# Reshaping a minibinder for ribonuclease VapC

The target was the bacterial ribonuclease VapC: MSTGYMLDTSICIEILRGRSAALNARLRSEHEPLHVSTVVVMELAVGPSKLADSRRAERLESFLARLDILAFDEDAARHTAAIRADLERRGRPIGPYDYQIAGHARSRGLTVVTRNTGEFERVAGLRVEDWSDVGKGVHE

The starting minibinder was: DEDEADEEVDRNWDELMSDFTVAQYLRPARQLVRVWKDPALAVSFLKKAIRLTGGDDPELLAELRRVEALLQ

Folding the sequences together gives this model.
Amino acid sequence: MSTGYMLDTSICIEILRGRSAALNARLRSEHEPLHVSTVVVMELAVGPSKLADSRRAERLESFLARLDILAFDEDAARHTAAIRADLERRGRPIGPYDYQIAGHARSRGLTVVTRNTGEFERVAGLRVEDWSDVGKGVHE
Amino acid sequence: DEDEADEEVDRNWDELMSDFTVAQYLRPARQLVRVWKDPALAVSFLKKAIRLTGGDDPELLAELRRVEALLQ
């Protein structure tokens, strides 16, 4: 059925830094499709837009060219609303863009890849993974 | 040692792009011109893309010429 990953902003930032051997190896070896929401594209573009940083802009565009960019659509919005309503009612809010990323990923049946697993794990019906170097020496 | 690490990061990015389709190379180049207003960087990127694709892809070469015209 639906397989693959949706990367959140935090993990994309780590990939763009280019310094994590574990992330680089996983990115090169992963055969499942990698996706980003247009919400994440917006977040990633703010920094380079504020700075005349040509290397960051080129790196960002090259990174995005490898990914399937998914437009945040009505299904994503409906999932986002349901997630936000549930978590606010429980007094366990997450960040405003995290609601959208979670809703988008859940609407498409994708696993979220993030450095902030604790926040995304609050979302019912969402698979979450952390591909960063956190715990690399412990789990290898 | 840090120069070698930066070169390794750059080599890793070249490897990640090595299996791009022509469309996947064209998109960043066009964004660098249209969104980022940096045609000189787009030229540099296109030359790398042409090298990675064997030197003679007609779409990449046409795009390179088009962007170069913006620089005079």

Every structure and every effect on binding here was computed by prediction, and none was measured.

## The first helix and the central contacts

The first design made the swaps A5->S and N12->F in the binder's first helix, and the modelled interaction got stronger. N12 had only grazed the target's N24, whereas the phenyl ring rested against it. S5 brushed the target's R19, where alanine had made no lasting contact.

The binder's D6 and E15 also gained salt bridges to the target's R19 and R28, while polar links to its R66 were lost. The ring's broader surface plausibly helped, but the swaps were not tested apart. Both were kept, and this design became the reference, the base for further changes.

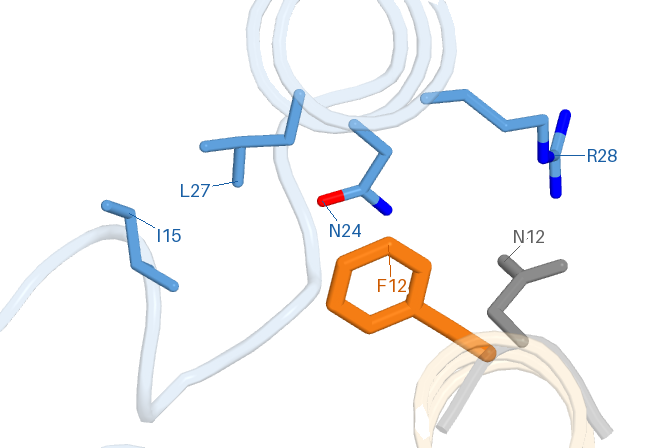
N12->F is shown near the target's N24 and R28, with the old side chain gray, the new one orange and target residues blue. In every panel, a dashed line is a polar contact in that particular model; some don't hold up in repeat predictions, and the text doesn't count them.

Next came F20->Y, in the loop after the first helix, and L32->F, in the second helix. This design came out behind the reference in the prediction. Tyrosine still lay against the target's A65 and R66 and even added a hydrogen bond to the backbone of its S62. F32 kept the target's E58 as a neighbour but traded A57 for E61. Those contacts did not explain the loss, and both swaps were dropped.

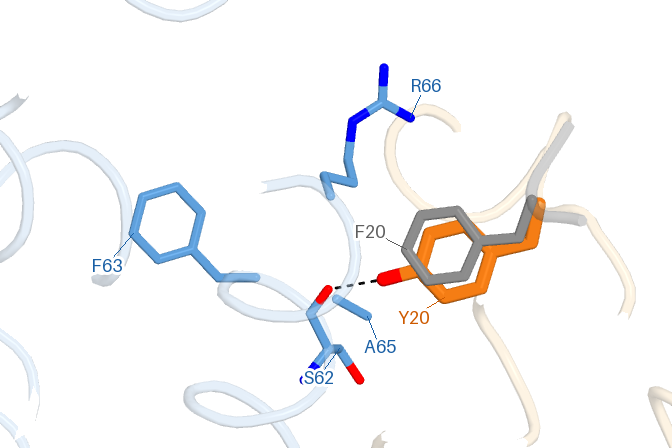
F20->Y is shown with the target's S62, F63, A65 and R66.

With P28->K and Q31->Y, both in the second helix, the modelled interface deteriorated sharply. Lysine made a salt bridge to the target's E61, but tyrosine lost the contact that Q31 had with that residue. The binder's Q24 also let go of the target's A65, and L32 of the target's A57. Perhaps the larger side chains changed how the helix sat, at a cost the new charge pair could not repay.

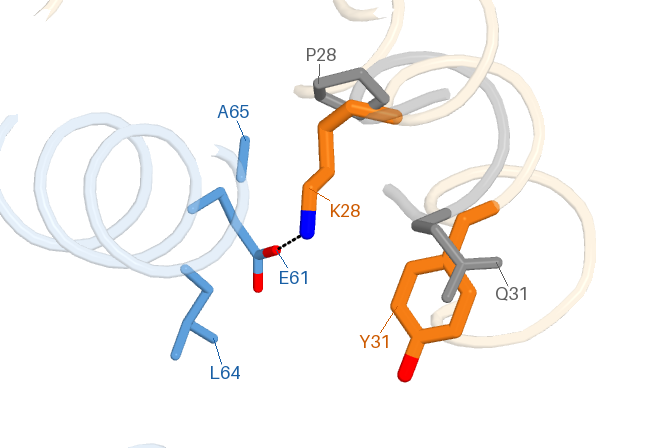
P28->K and Q31->Y appear by the target's E61, L64 and A65, with the old binder laid onto the new pose.

Back in the first helix, D10->E and E15->P brought a large predicted loss. The longer acid at position 10 switched its salt bridge from the target's R59 to R55, and proline gave up the bridge to the target's R28. Proline lacks the backbone hydrogen that a helix uses to hold itself together, which may be why the binder's D6 and V9, farther along, also lost contacts.

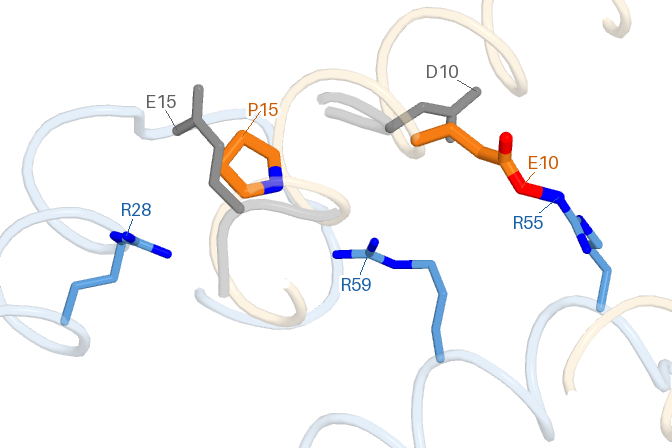
D10->E and E15->P are drawn with the target's R28, R55 and R59.

The design carrying E15->Q and M17->S was predicted to bind much more weakly. Glutamine still reached the target's R28, but through a neutral hydrogen bond in place of a salt bridge. Methionine had leaned on the target's S62, and the short serine found no regular partner. Losing charge and nonpolar surface together probably outweighed the polar links regained at the target's R66.

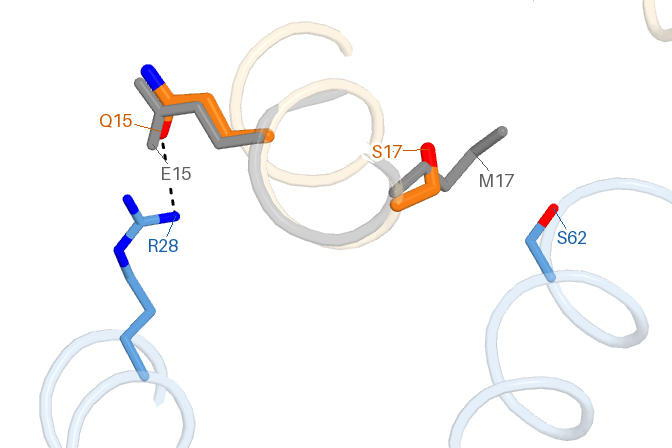
E15->Q and M17->S are shown beside the target's R28 and S62.

Then D10->E returned, paired with F12->H, and the prediction was essentially unchanged. This time E10 kept the salt bridge to the target's R59. Histidine covered the target's N24 as phenylalanine had and added a hydrogen bond, so either ring seemed to serve. The result also made proline the likelier culprit in the earlier D10->E design. The reference stayed as it was.

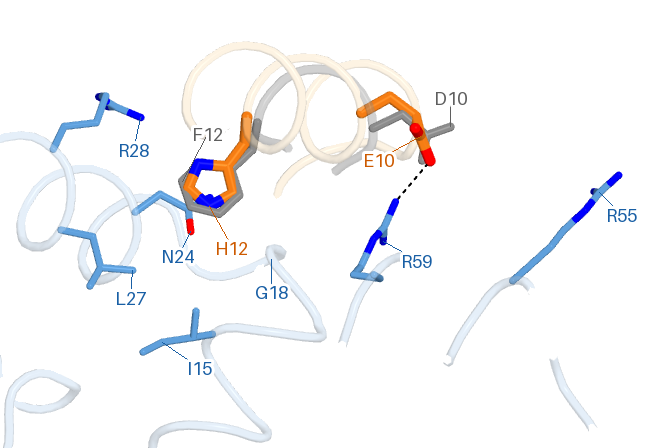
F12->H and D10->E appear among target residues including N24, R55 and R59.

What about F20->I in the loop, with Q31->E in the second helix? The modelled interaction got far weaker, and the binder could not be placed reliably, so there were no new contacts to read. In the reference, F20 had covered the target's A65 and R66, and Q31 had touched its E61. Replacing a flat ring with a branched side chain could have hurt, as could setting one acid beside another.

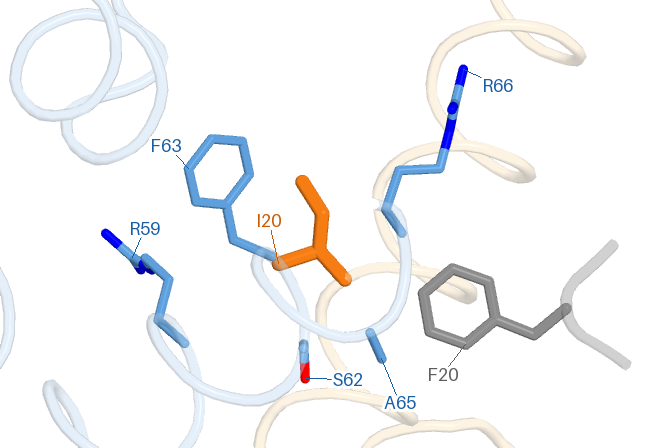
F20->I is shown near the target's A65 and R66, with the variant laid onto the reference's pose.

## Around the target's F63, R66 and E58

The next design combined L16->F in the binder's first helix with L41->R in its third, and it came out ahead in the prediction. Leucine 16 had touched the target's R66. Phenylalanine kept that contact, reached the target's F63 as well, and restored a backbone hydrogen bond to R66.

At position 41, arginine preserved leucine's contacts with the target's S54 and E58 and added a salt bridge to E58, although it lay close to the target's positively charged R55. The binder's D19 and K48 also regained bridges to the target's R66 and E58, respectively. Aromatic packing and charge pairing may both have contributed, and both swaps went into the new reference.

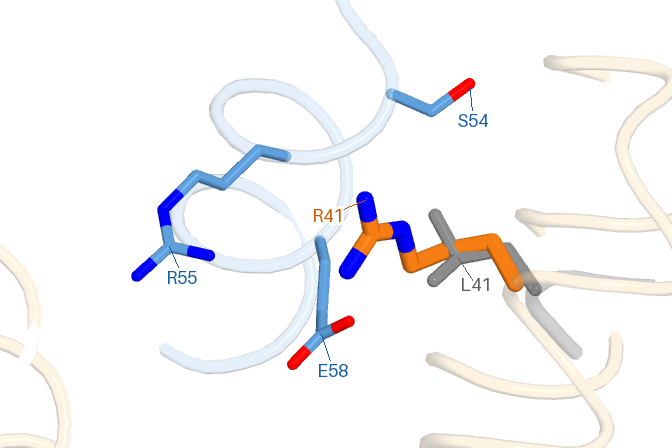
L41->R is drawn with the target's S54, R55 and E58.

From there, E15->D and F16->W left the modelled interaction about as strong as before. The shorter acid still paired with the target's R28. Tryptophan held on to the target's F63 and R66, reached its L67 and hydrogen-bonded to the backbone of its S62. Meanwhile the binder's S5, F12 and K48 lost contacts, which may have cancelled any benefit. Neither swap was kept.

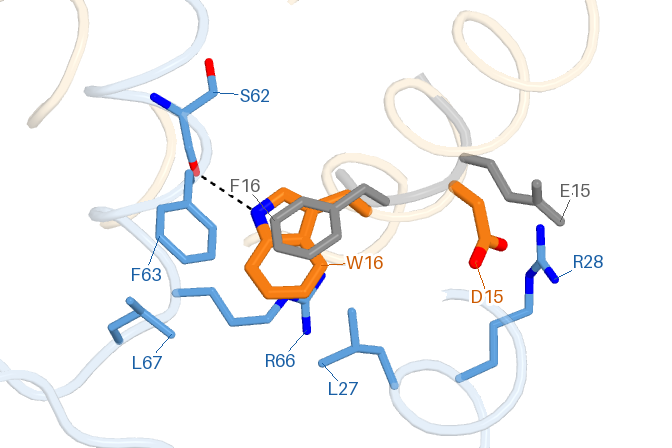
F16->W and E15->D appear with target residues including R28, F63, R66 and L67.

Pairing F16->Y with F45->D, in the third helix, produced a large predicted loss. No dependable arrangement of the complex emerged. Since the bulkier tryptophan had been tolerated at position 16, suspicion fell more on position 45, where a ring lying against the target's E58 became an acid likely to repel it. Still, tyrosine could not be cleared.

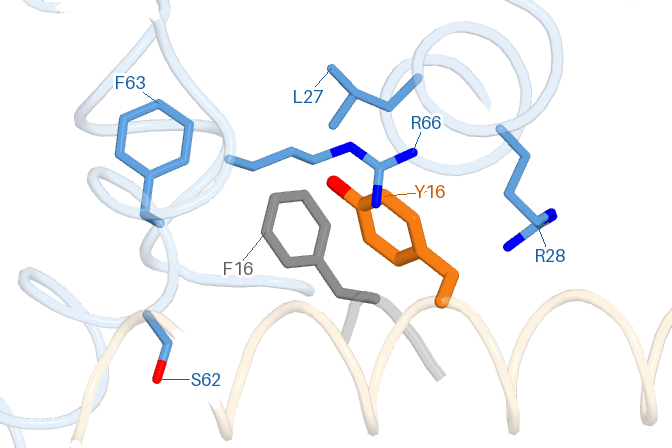
F16->Y is shown near the target's F63 and R66, with the variant superimposed on the reference's pose.

With V9->A and F16->R, the binder was predicted to bind more weakly. Alanine kept valine's contact with the target's R59 and also touched its R17. Arginine retained the backbone hydrogen bond to the target's R66, but lost the contact with F63 and put a positive charge beside R66. That looked like the poorer chemical match, though the valine swap may have shared the cost.

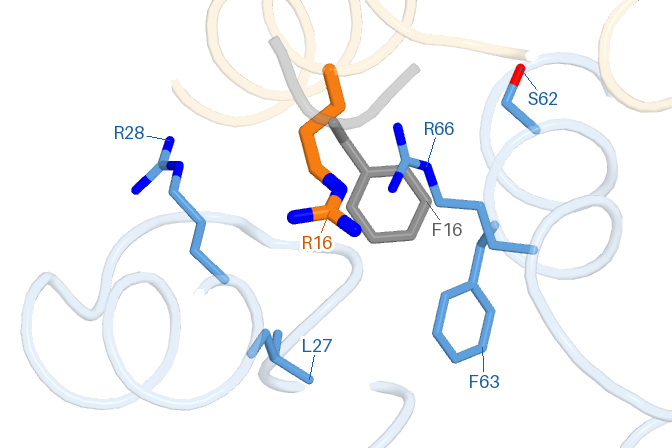
F16->R is drawn among the target's L27, R28, S62, F63 and R66.

## The second helix and its flanks

Two swaps in the second helix, R27->E and W36->H, put the next design far behind in the prediction. Reversing the charge at position 27 removed a salt bridge to the target's E61. Tryptophan had spanned the target's P48, S49, A57 and E61. The smaller histidine kept A57 and E61, including the hydrogen bond to E61, but no longer reached P48 or S49. Preserving that hydrogen bond was apparently not enough.

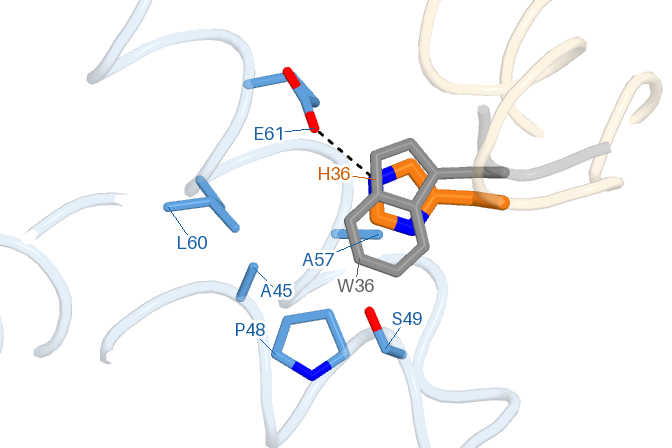
W36->H appears with target residues including P48, S49, A57 and E61.

After F20->W and Q24->Y, the modelled interface deteriorated badly, and the binder's position became too uncertain to assign contacts. In the reference, both residues had rested on the target's A65, with Q24 also hydrogen-bonding to its backbone. Such a close approach may have left little room for larger rings.

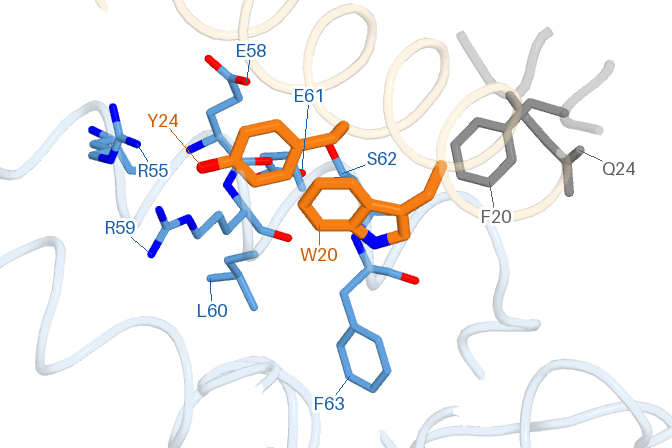
F20->W and Q24->Y are shown with target residues including E61, S62 and F63, the variant laid onto the reference's pose.

R27->E was then tried with V9->I, and there was no appreciable predicted gain or loss. Isoleucine only skimmed the target's R17, G18 and R59, where valine had sat against R59, and the binder's D10 lost its bridge to that arginine. E27 again had no stable partner. So the bridge from position 27 seemed dispensable, which pointed to W36->H as the likelier cause of the earlier drop. The reference was retained.

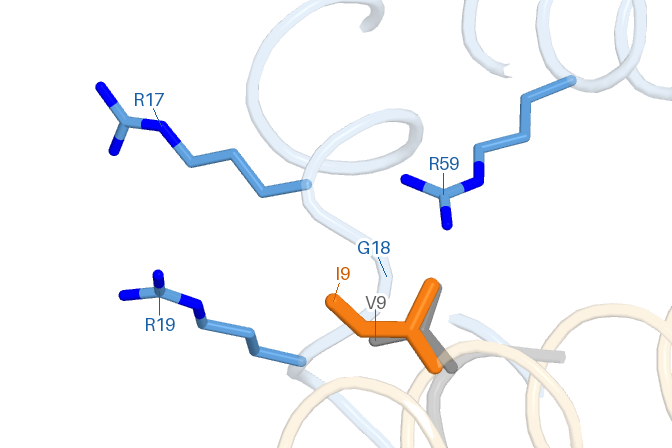
V9->I is drawn beside the target's R17, G18, R19 and R59.

The neighbouring swaps E15->Q and F16->E made the modelled interaction weaker. Q15 lost hold of the target's R28, while E16 formed salt bridges with both R28 and R66 of the target. But the ring's contact with the target's F63 was gone, and the binder's M17 came away from the target's S62. Either charge at position 16 had now accompanied a loss, suggesting that nonpolar packing mattered more there than charge pairing.

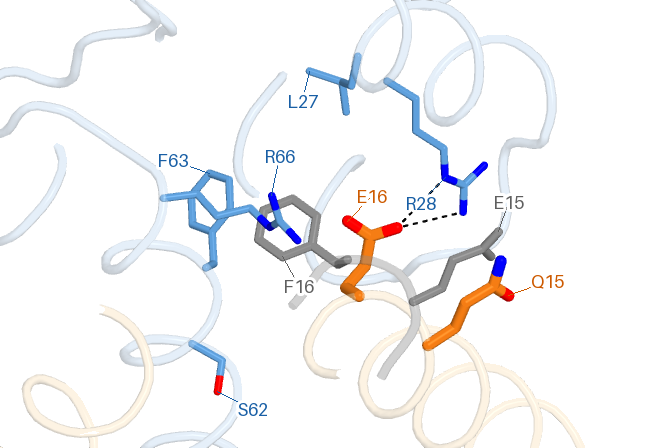
F16->E and E15->Q appear with target residues including R28, F63 and R66.

A design with R27->L and Q31->R came out roughly level with the reference in the prediction. Leucine gave up the salt bridge to the target's E61 and made only glancing contact with its A65. Arginine 31 stayed against E61, as glutamine had, and formed a bridge of its own. The positive charge had in effect moved one helical turn, possibly compensating. Neither swap was carried forward.

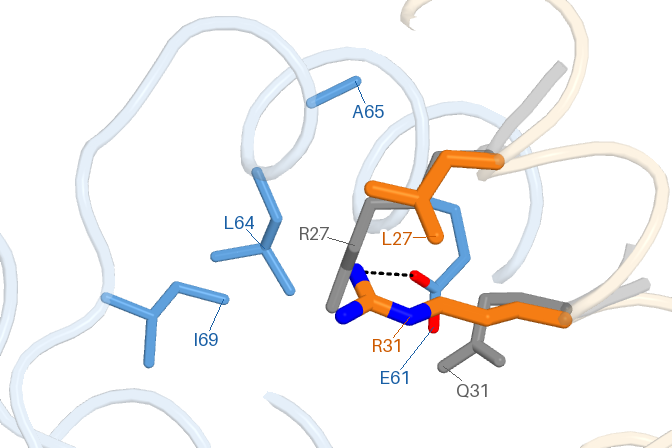
Q31->R and R27->L are shown with the target's E61, L64, A65 and I69.

The combination of F20->G and R41->E was predicted to bind far more weakly. It yielded no trustworthy placement, leaving only the old contacts as a guide. Glycine removed the ring that had covered the target's A65 and R66 and probably loosened the loop. Glutamate replaced a positive partner of the target's E58 with a like charge. Either swap might have been enough.

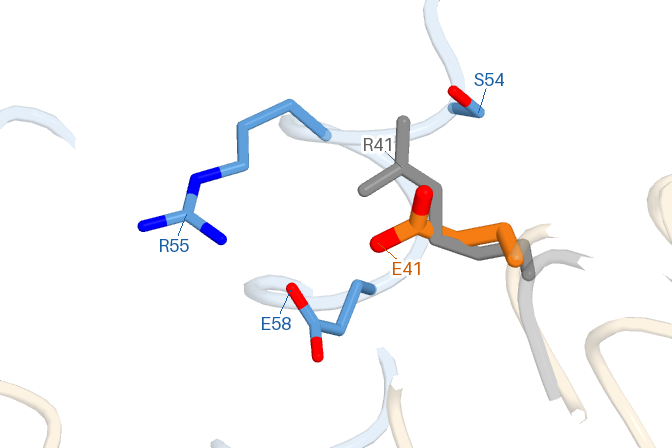
R41->E is drawn near the target's S54, R55 and E58.

## What VapC wants from a binder

The best design overall carried A5->S, N12->F, L16->F and L41->R. It was predicted to bind much more tightly than the start, and its interface was modelled with confidence.

Its sequence was: DEDESDEEVDRFWDEFMSDFTVAQYLRPARQLVRVWKDPARAVSFLKKAIRLTGGDDPELLAELRRVEALLQ

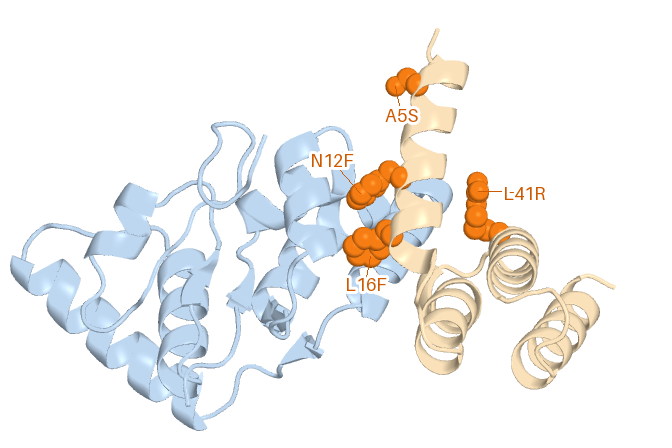
The whole final complex is shown with the target pale blue, the binder pale orange and the side chains that differ from the start as orange spheres.

So what did the predictions favor? The swaps came in pairs, so each lesson about a single position remained an inference. The clearest theme was aromatic surface on the binder: a ring at position 12 against the target's N24, phenylalanine or tryptophan at 16 against its F63 and R66, phenylalanine at 20 over its A65 and R66, and tryptophan at 36 reaching its P48 and S49. The binder's W13 lay against the target's L16, R59 and F63, but was never varied.

Around those rings, the predictions favored complementary charges: acids at binder positions 10 and 15 facing the target's R59 and R28, and arginine at 41 facing its E58. They also favored keeping the binder's M17, Q24, P28, L32 and F45, with glutamine or arginine at 31, while position 27 was more forgiving.

They argued against proline within the first helix, a charge at position 16, new acids facing the target's E58 or E61, a smaller ring at 36, and every replacement tried for F20. An added hydrogen bond or salt bridge did not by itself ensure a predicted gain, especially when existing packing was lost along the way.